# Substitutions in a minibinder against SdpR

The target is the bacterial transcriptional repressor SdpR.

Target sequence: MVDGFAVLADDTRRRILDLLRQAPRDVGEIVRALGLSQPNVSKHLRVLREAGLVEAGVEGRRRVYRLTDVPLRDVEEWLRPYRERWVRHFDALEEHLDRRRAHRESETETETEAETDADGAEADR

Starting binder: MSLRELLKEEVRERIYEFLLENKEEIKKEYRKQQGEGAEDLTEEDFEDIADWYADMIVDRLLQ

Here is the predicted structure of the unmutated complex.
């Protein structure tokens, strides 16, 4: 996991990845956008590809680089327990915001208070 | 308030805490990758890493 963070500690590598988030790009496009030498960009792309963050592909007759579908696997695995908690939390938040919108439409009194009698339905599980 | 903003802040803080807890190992690995005379990473650099990662992860979670 430390290796993945160290790969992204370099500002140039992050800027390359930001360009690739927008669209696949060939080396020349990256060189021009960042104002760096081609050997320097190629060195960074090699490190990024070896870390699994980018891949080279073919678009028409050009070789382009793109983000992989699995960026920074070690980091994502480490965050998996937190991600699951946050997903459940945000489902509840979205429902809350939807109820607030319905509240604006008046007569929220009849809708909410009667249905939340969960005495029996809340059963220990 | 934005759902994306709430999620990003939580993710960013978790990542930043990890970076600080392991900063010496990360600095060592970074120097190995950069080679001779590489500048040491600062806390601002770690903030930038955490911010970038949080955007990436949040975009995937909300996709």
């Amino acid at each position: 996991m430390v290796d993945g963070f160290a790969v992204l500690a370099d500002d140039t590598r992050r800027r390359i990845l930001d360009l690739l988030r927008q669209a696949p790009r060939d080396v020349g496009e990256i060189v021009r956008a960042l104002g760096l030498s081609q050997p320097n960009v190629s060195k960074h792309l090699r490190v990024l590809r070896e870390a699994g963050l980018v891949e080279a592909g073919v678009e028409g007759r050009r070789r382009v680089y793109r983000l992989t579908d699995v960026p920074l696997r070690d980091v994502e695995e480490w965050l998996r327990p937190y991600r699951e908690r946050w997903v459940r939390h945000f489902d509840a938040l979205e429902e809350h915001l939807d109820r607030r919108r319905a509240h604006r439409e008046s007569e929220t009194e009849t809708e909410t208070e009667a249905e939340t009698d969960a005495d029996g339905a809340e059963a220990d599980r | 308030m934005s759902l994306r903003e709430l999620l990003k802040e939580e993710v960013r803080e978790r990542i930043y805490e990890f970076l600080l807890e392991n900063k010496e190992e990360i600095k060592k690995e970074y120097r190995k990758q950069q080679g001779e005379g590489a500048e040491d990473l600062t806390e601002e650099d770690f903030e930038d890493i955490a911010d970038w990662y949080a955007d990436m992860i949040v975009d995937r979670l909300l996709q």

All structures and binding outcomes here are computed predictions, not measurements.

## 1. L19H

Each mutant is made from and compared with the reference, the best design so far, initially the starting binder. Here histidine replaces L19, which lies in the binder's first helix against target F5.

The substitution is predicted to destabilize the complex and is dropped. H19 still touches F5, but its polar ring probably suits that hydrophobic partner less well than leucine does.

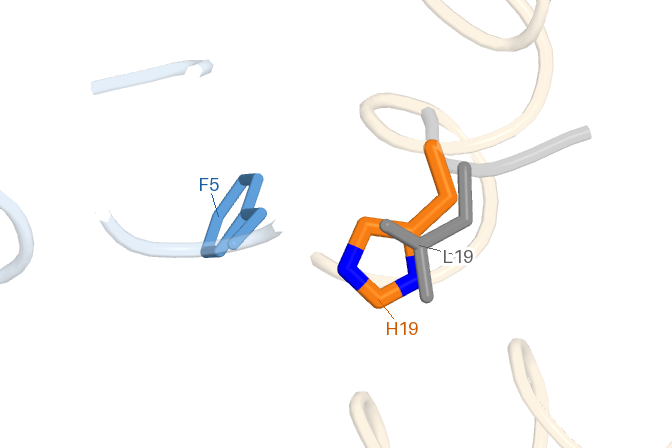
L19H beside target F5, with the old side chain gray, the new one orange and target residues blue. Only one of the repeated predictions is pictured each time, with dashes for its possible hydrogen bonds; the description keeps to bonds found in a majority of the models.

## 2. L3K

Near the start of the first helix, binder L3 rests against target F90 and E94. It becomes lysine.

This mutant comes out far behind in the prediction and is discarded. It has no reliable placement on the target, so its contacts are unknown. In this sequence, the binder may depend on leucine's packing with F90.

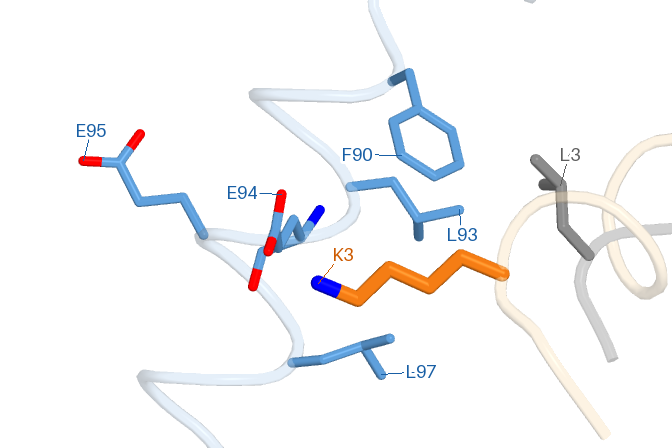
L3K near target F90, L93 and E94.

## 3. F18D

Aspartate replaces binder F18, which sits among target M1, F5 and W78.

A large destabilization is predicted, with no dependable bound structure, so F18 stays. A short, charged side chain would probably leave this hydrophobic cluster unfilled and be costly to bury.

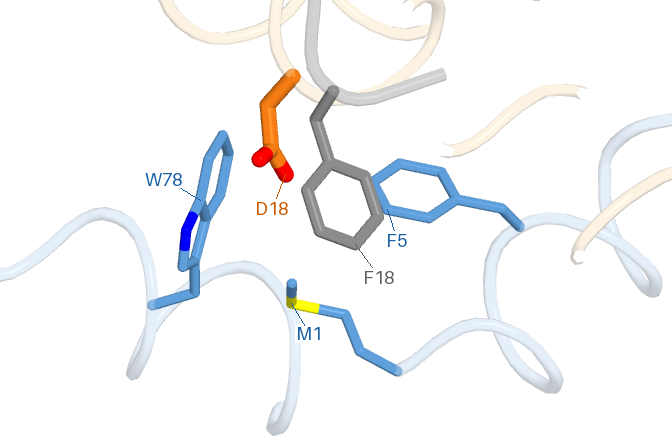
F18D overlaid on the reference pose, with target M1, F5 and W78.

## 4. L7A and L61F

Binder L7, touching target W86 and F90, shrinks to alanine. In the binder's second helix, L61, touching target R83, grows to phenylalanine.

The pair falls far behind in the prediction and is dropped. How it would dock is unclear. Lost packing at position 7 or crowding at 61 could be responsible.

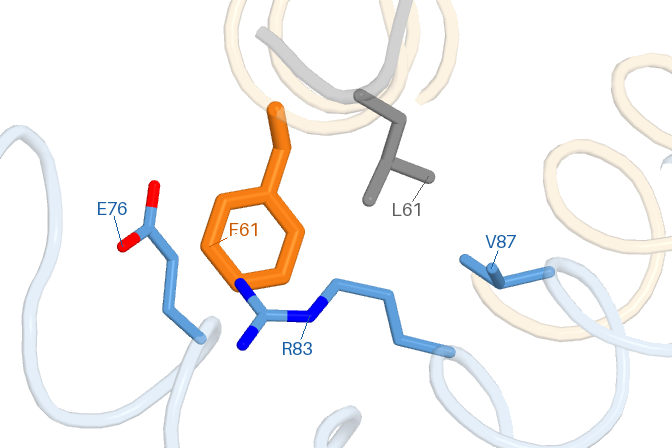
L61F overlaid on the reference pose, with target E76, R83 and V87.

## 5. E29F

Binder E29 contacts target A6 and D3, bringing two negative charges close together. Phenylalanine replaces it.

The substitution is predicted to destabilize the complex greatly, leaving the binder's position uncertain, and E29 stays. Removing a like charge is not enough here, perhaps because a bulky, rigid ring fits poorly.

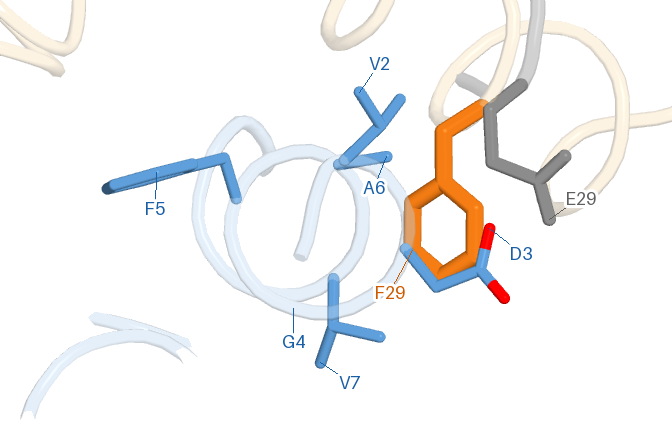
E29F overlaid on the reference pose, near target D3, A6 and V7.

## 6. I49E

In the second helix, binder I49 lies against target L8 and A9. This mutant puts glutamate there.

It comes out far behind in the prediction, without a trustworthy bound arrangement, and is set aside. The likely cost is stripping water from a carboxylate beside nonpolar side chains that cannot compensate.

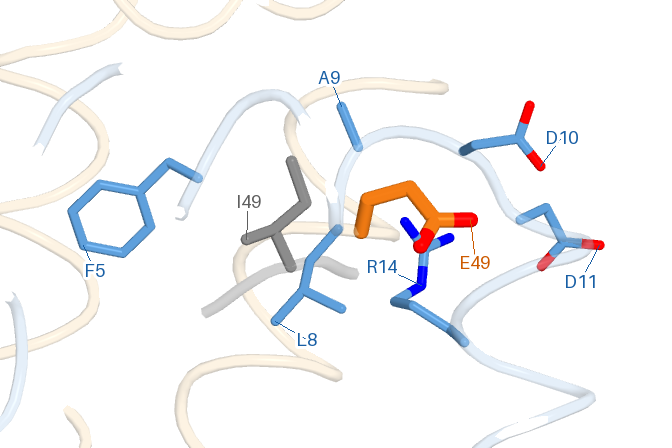
I49E overlaid on the reference pose, near target F5, L8 and A9.

## 7. E25F and R60I

Two charged binder residues become hydrophobic: E25, which touches target V2, and R60, which forms a salt bridge with target E76.

Together they are predicted to destabilize the complex severely, so the reference stands. No clear binding geometry emerges. Losing the salt bridge is a plausible cause, though E25F may contribute.

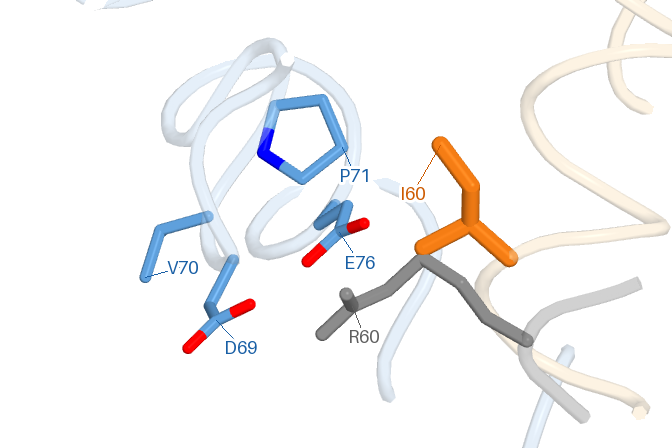
R60I overlaid on the reference pose, near target D69 and E76.

## 8. D55Q

Binder D55, in the second helix, only grazes target R21. Neutral glutamine takes its place.

The prediction puts this mutant far behind and cannot place it reliably, so D55 stays. So marginal a contact does not explain so large a loss, although longer-range attraction to R21 might matter.

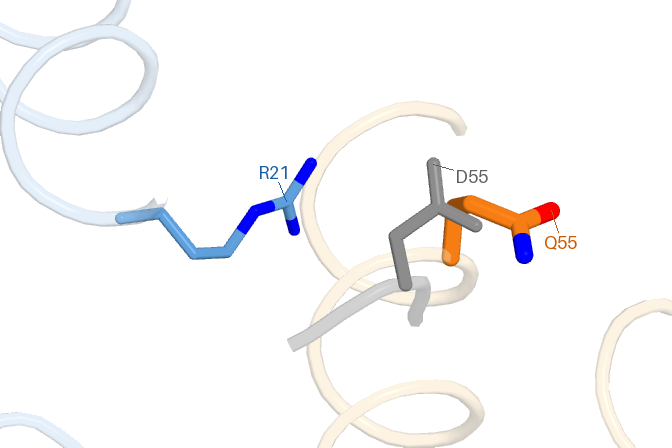
D55Q beside target R21.

## 9. I15Y

Tyrosine replaces binder I15, a first-helix residue packed against target F5 and L79.

The mutant comes out behind in the prediction and is not kept. Y15 retains F5 but meets target W78 instead of L79, while distant binder Q34 loses its hydrogen bonds to target D10 and R13. The larger ring may shift how the helix sits.

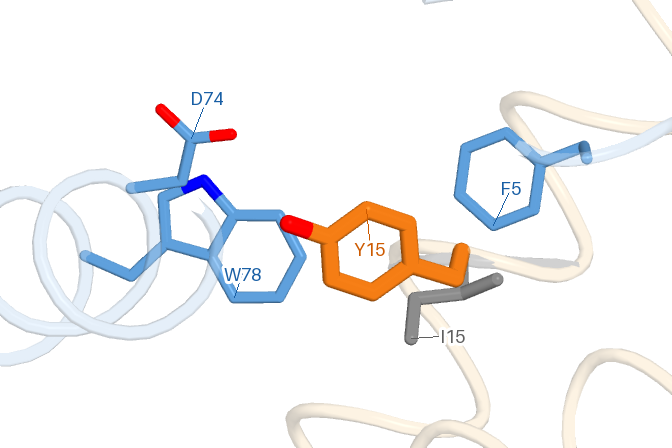
I15Y with target F5, D74 and W78, the reference binder overlaid on the mutant's pose.

## 10. E10K and R60L

Binder E10, lying against target W86, reverses its charge. Binder R60, the salt-bridge partner of target E76, becomes leucine.

Strong destabilization is predicted, with the docking unresolved, and neither substitution is kept. Both hydrophobic replacements of R60 fit a need for its charge, but neither is tested alone.

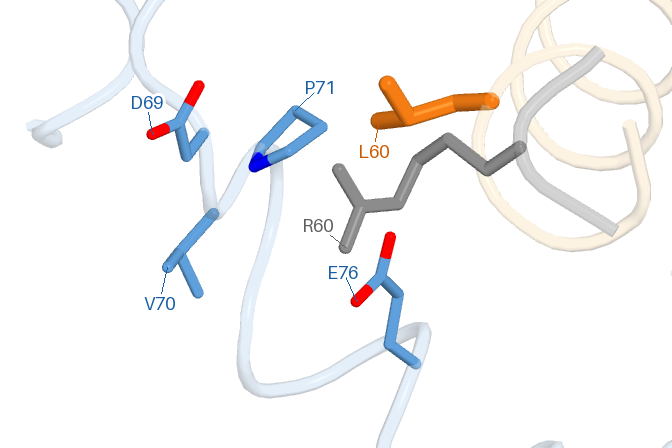
R60L overlaid on the reference pose, near target D69 and E76.

## 11. R14L and D59Y

Binder R14 lies along target Y82 and W86, near the like-charged target R85. Binder D59 forms a salt bridge with target R21. They become leucine and tyrosine, respectively.

This mutant trails far behind in the prediction and is discarded. With no credible complex to inspect, one guess is that losing the bridge or arginine's aromatic contacts outweighs any relief from repulsion.

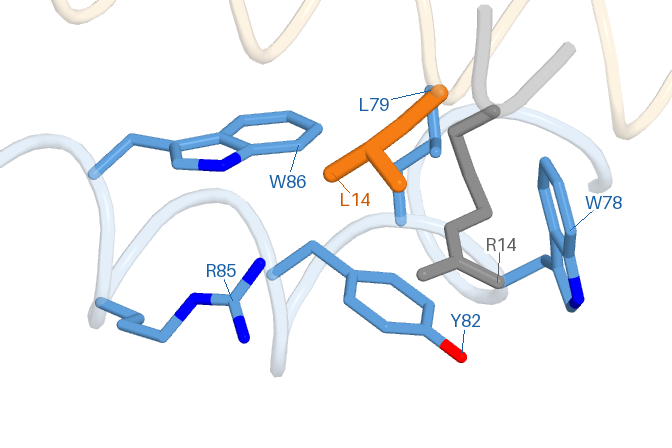
R14L overlaid on the reference pose, near target Y82, R85 and W86.

## 12. L7M and L41R

Methionine replaces binder L7, beside target W86 and F90. Arginine replaces L41, which touches target A9 from the loop between the binder's helices.

The pair is predicted to destabilize the complex heavily and is dropped. Its contacts cannot be read with confidence. Placing a charge against alanine is the more drastic change, but methionine may also pack less well.

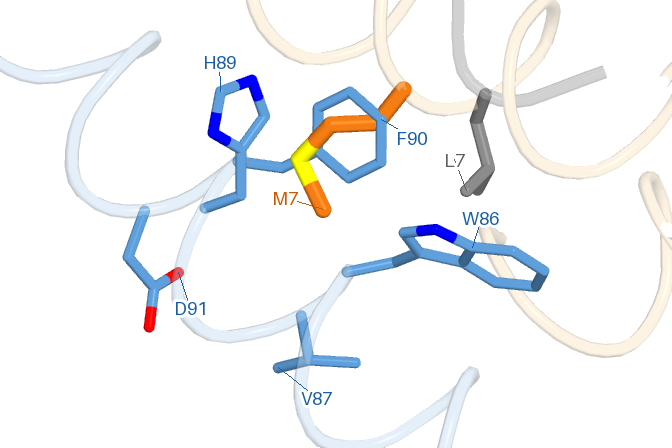
L7M overlaid on the reference pose, near target W86 and F90.

## 13. I49L

Binder I49, against target L8 and A9, becomes its isomer leucine.

The substitution is predicted to stabilize the complex, and this mutant becomes the reference. L49 keeps both partners and also reaches target F5. Binder F18 gains contact with target V2 and binder W52 adds packing against target D18, although binder D48 loses its salt bridge to target R14. Moving the branch outward probably fills this nonpolar site better, consistent with glutamate's poor showing.

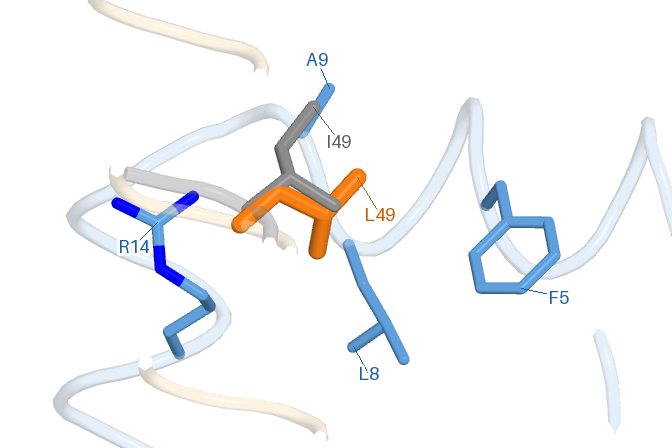
I49L with target F5, L8, A9 and R14.

## 14. M56D and I57S

In the reference, binder M56 touches target R21 and L72, and binder I57 touches target V75. Both become smaller and polar.

The mutant lands far behind in the prediction and is dropped. D56 forms a salt bridge with R21, but binder D59 loses its own, and S57 makes no lasting target contact. The binder appears to give up hydrophobic packing merely to exchange one bridge for another.

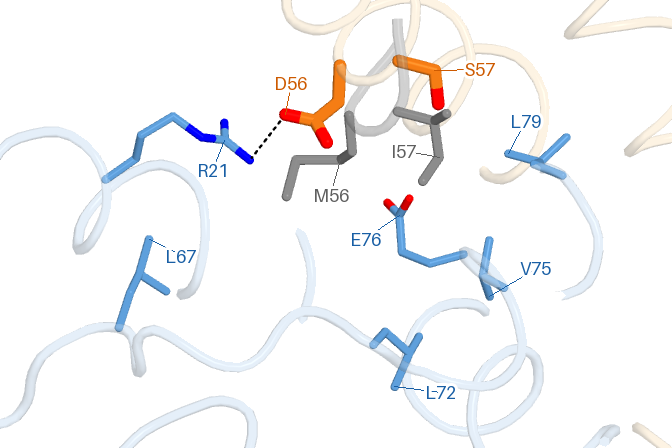
M56D and I57S near target R21, L72 and V75.

## 15. R12K and L49I

Binder R12, with no persistent target contact, becomes lysine. Binder L49, touching target F5, L8 and A9, reverts to isoleucine.

The combination is predicted to destabilize the complex, so the reference holds. K12 likewise finds no steady partner, while binder I49 and I26 both lose F5. The reversion is the likelier cause, since it undoes the gain isolated in mutant 13.

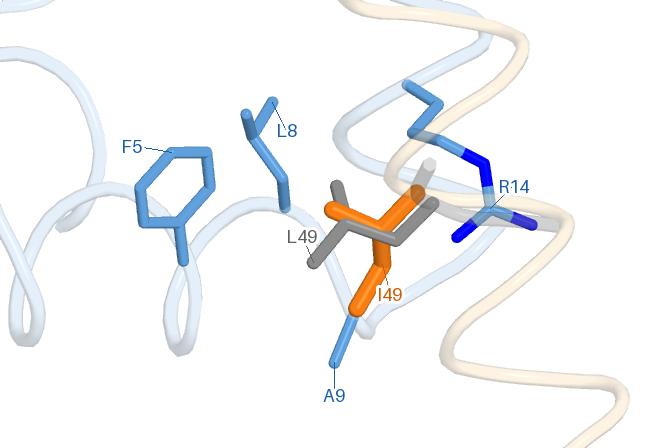
L49I with target F5, L8, A9 and R14.

## 16. V11K and I57R

Binder V11 contacts target W86, and binder I57 contacts target V75. Both receive long, positively charged side chains.

In the prediction this mutant comes out far behind, with no settled binding position, and it is discarded. Either substitution could force a charge into hydrophobic packing.

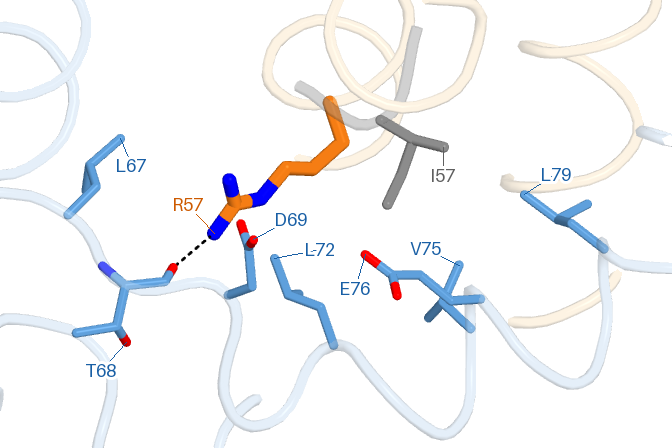
I57R near target L72, V75 and L79.

## 17. L3K and Q33I

Binder L3, now against target F90 and L93, becomes lysine. At the other end of that helix, Q33, against target A6 and V7, becomes isoleucine.

The pair comes out ahead in the prediction and becomes the reference. K3 keeps F90 and forms a salt bridge with target D91, while I33 keeps its partners and adds target V47. L3K alone fared very poorly in the starting binder, so its effect may depend on L49 or I33, or Q33I may offset its cost. Neither substitution can take sole credit.

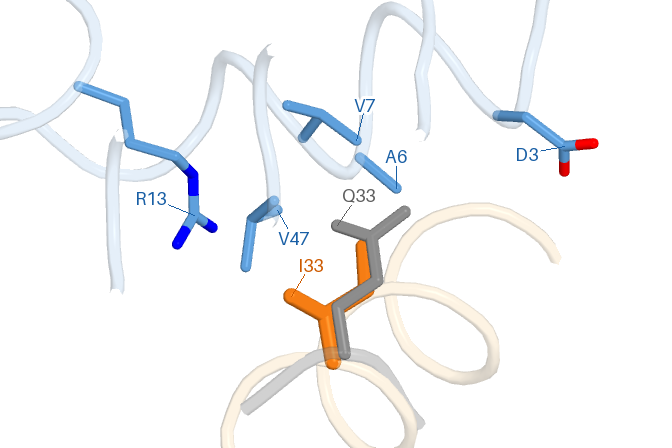
Q33I near target A6, V7 and V47.

## What SdpR wants from a binder

The best design carries L3K, Q33I and I49L, and comes out far ahead of the starting binder in the prediction.

Final binder: MSKRELLKEEVRERIYEFLLENKEEIKKEYRKIQGEGAEDLTEEDFEDLADWYADMIVDRLLQ

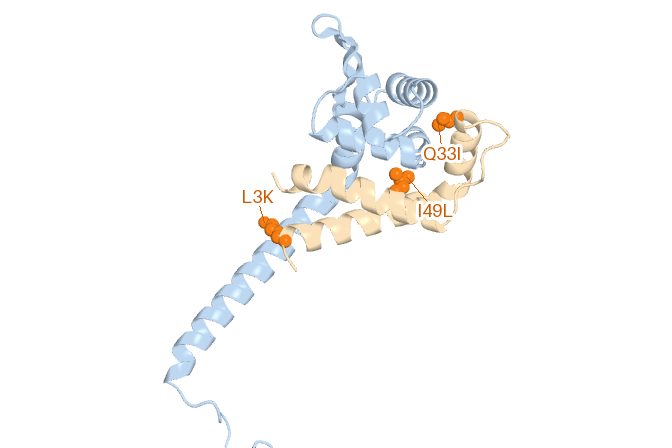
The final complex, with the target pale blue, the binder pale orange and side chains that differ from the start as orange spheres.

The predictions favor closely fitted hydrophobic side chains around target F5, L8 and W78. Single substitutions support isoleucine at binder position 15, phenylalanine at 18, and leucine at 19 and 49. Binder W52 and Y53 also line this surface but are untested.

Evidence from paired substitutions is less direct. It favors nonpolar binder residues at 7 and 11 against target W86, at 33 against target V7 and V47, and at 56 and 57 against target L72 and V75. Among the modelled polar contacts, binder R60 pairs with target D69 and E76, and binder Q34 hydrogen-bonds to target D10 and R13. Binder D55 and E29 are preferred to the replacements tried, for unclear reasons, while K3 appears in a favored design only alongside I33 and L49.

The predictions disfavor polar or charged groups within the hydrophobic patches, aromatic bulk at binder positions 15 and 29, and trading established packing for a salt bridge. They favor keeping that packing and extending it with modest aliphatic substitutions.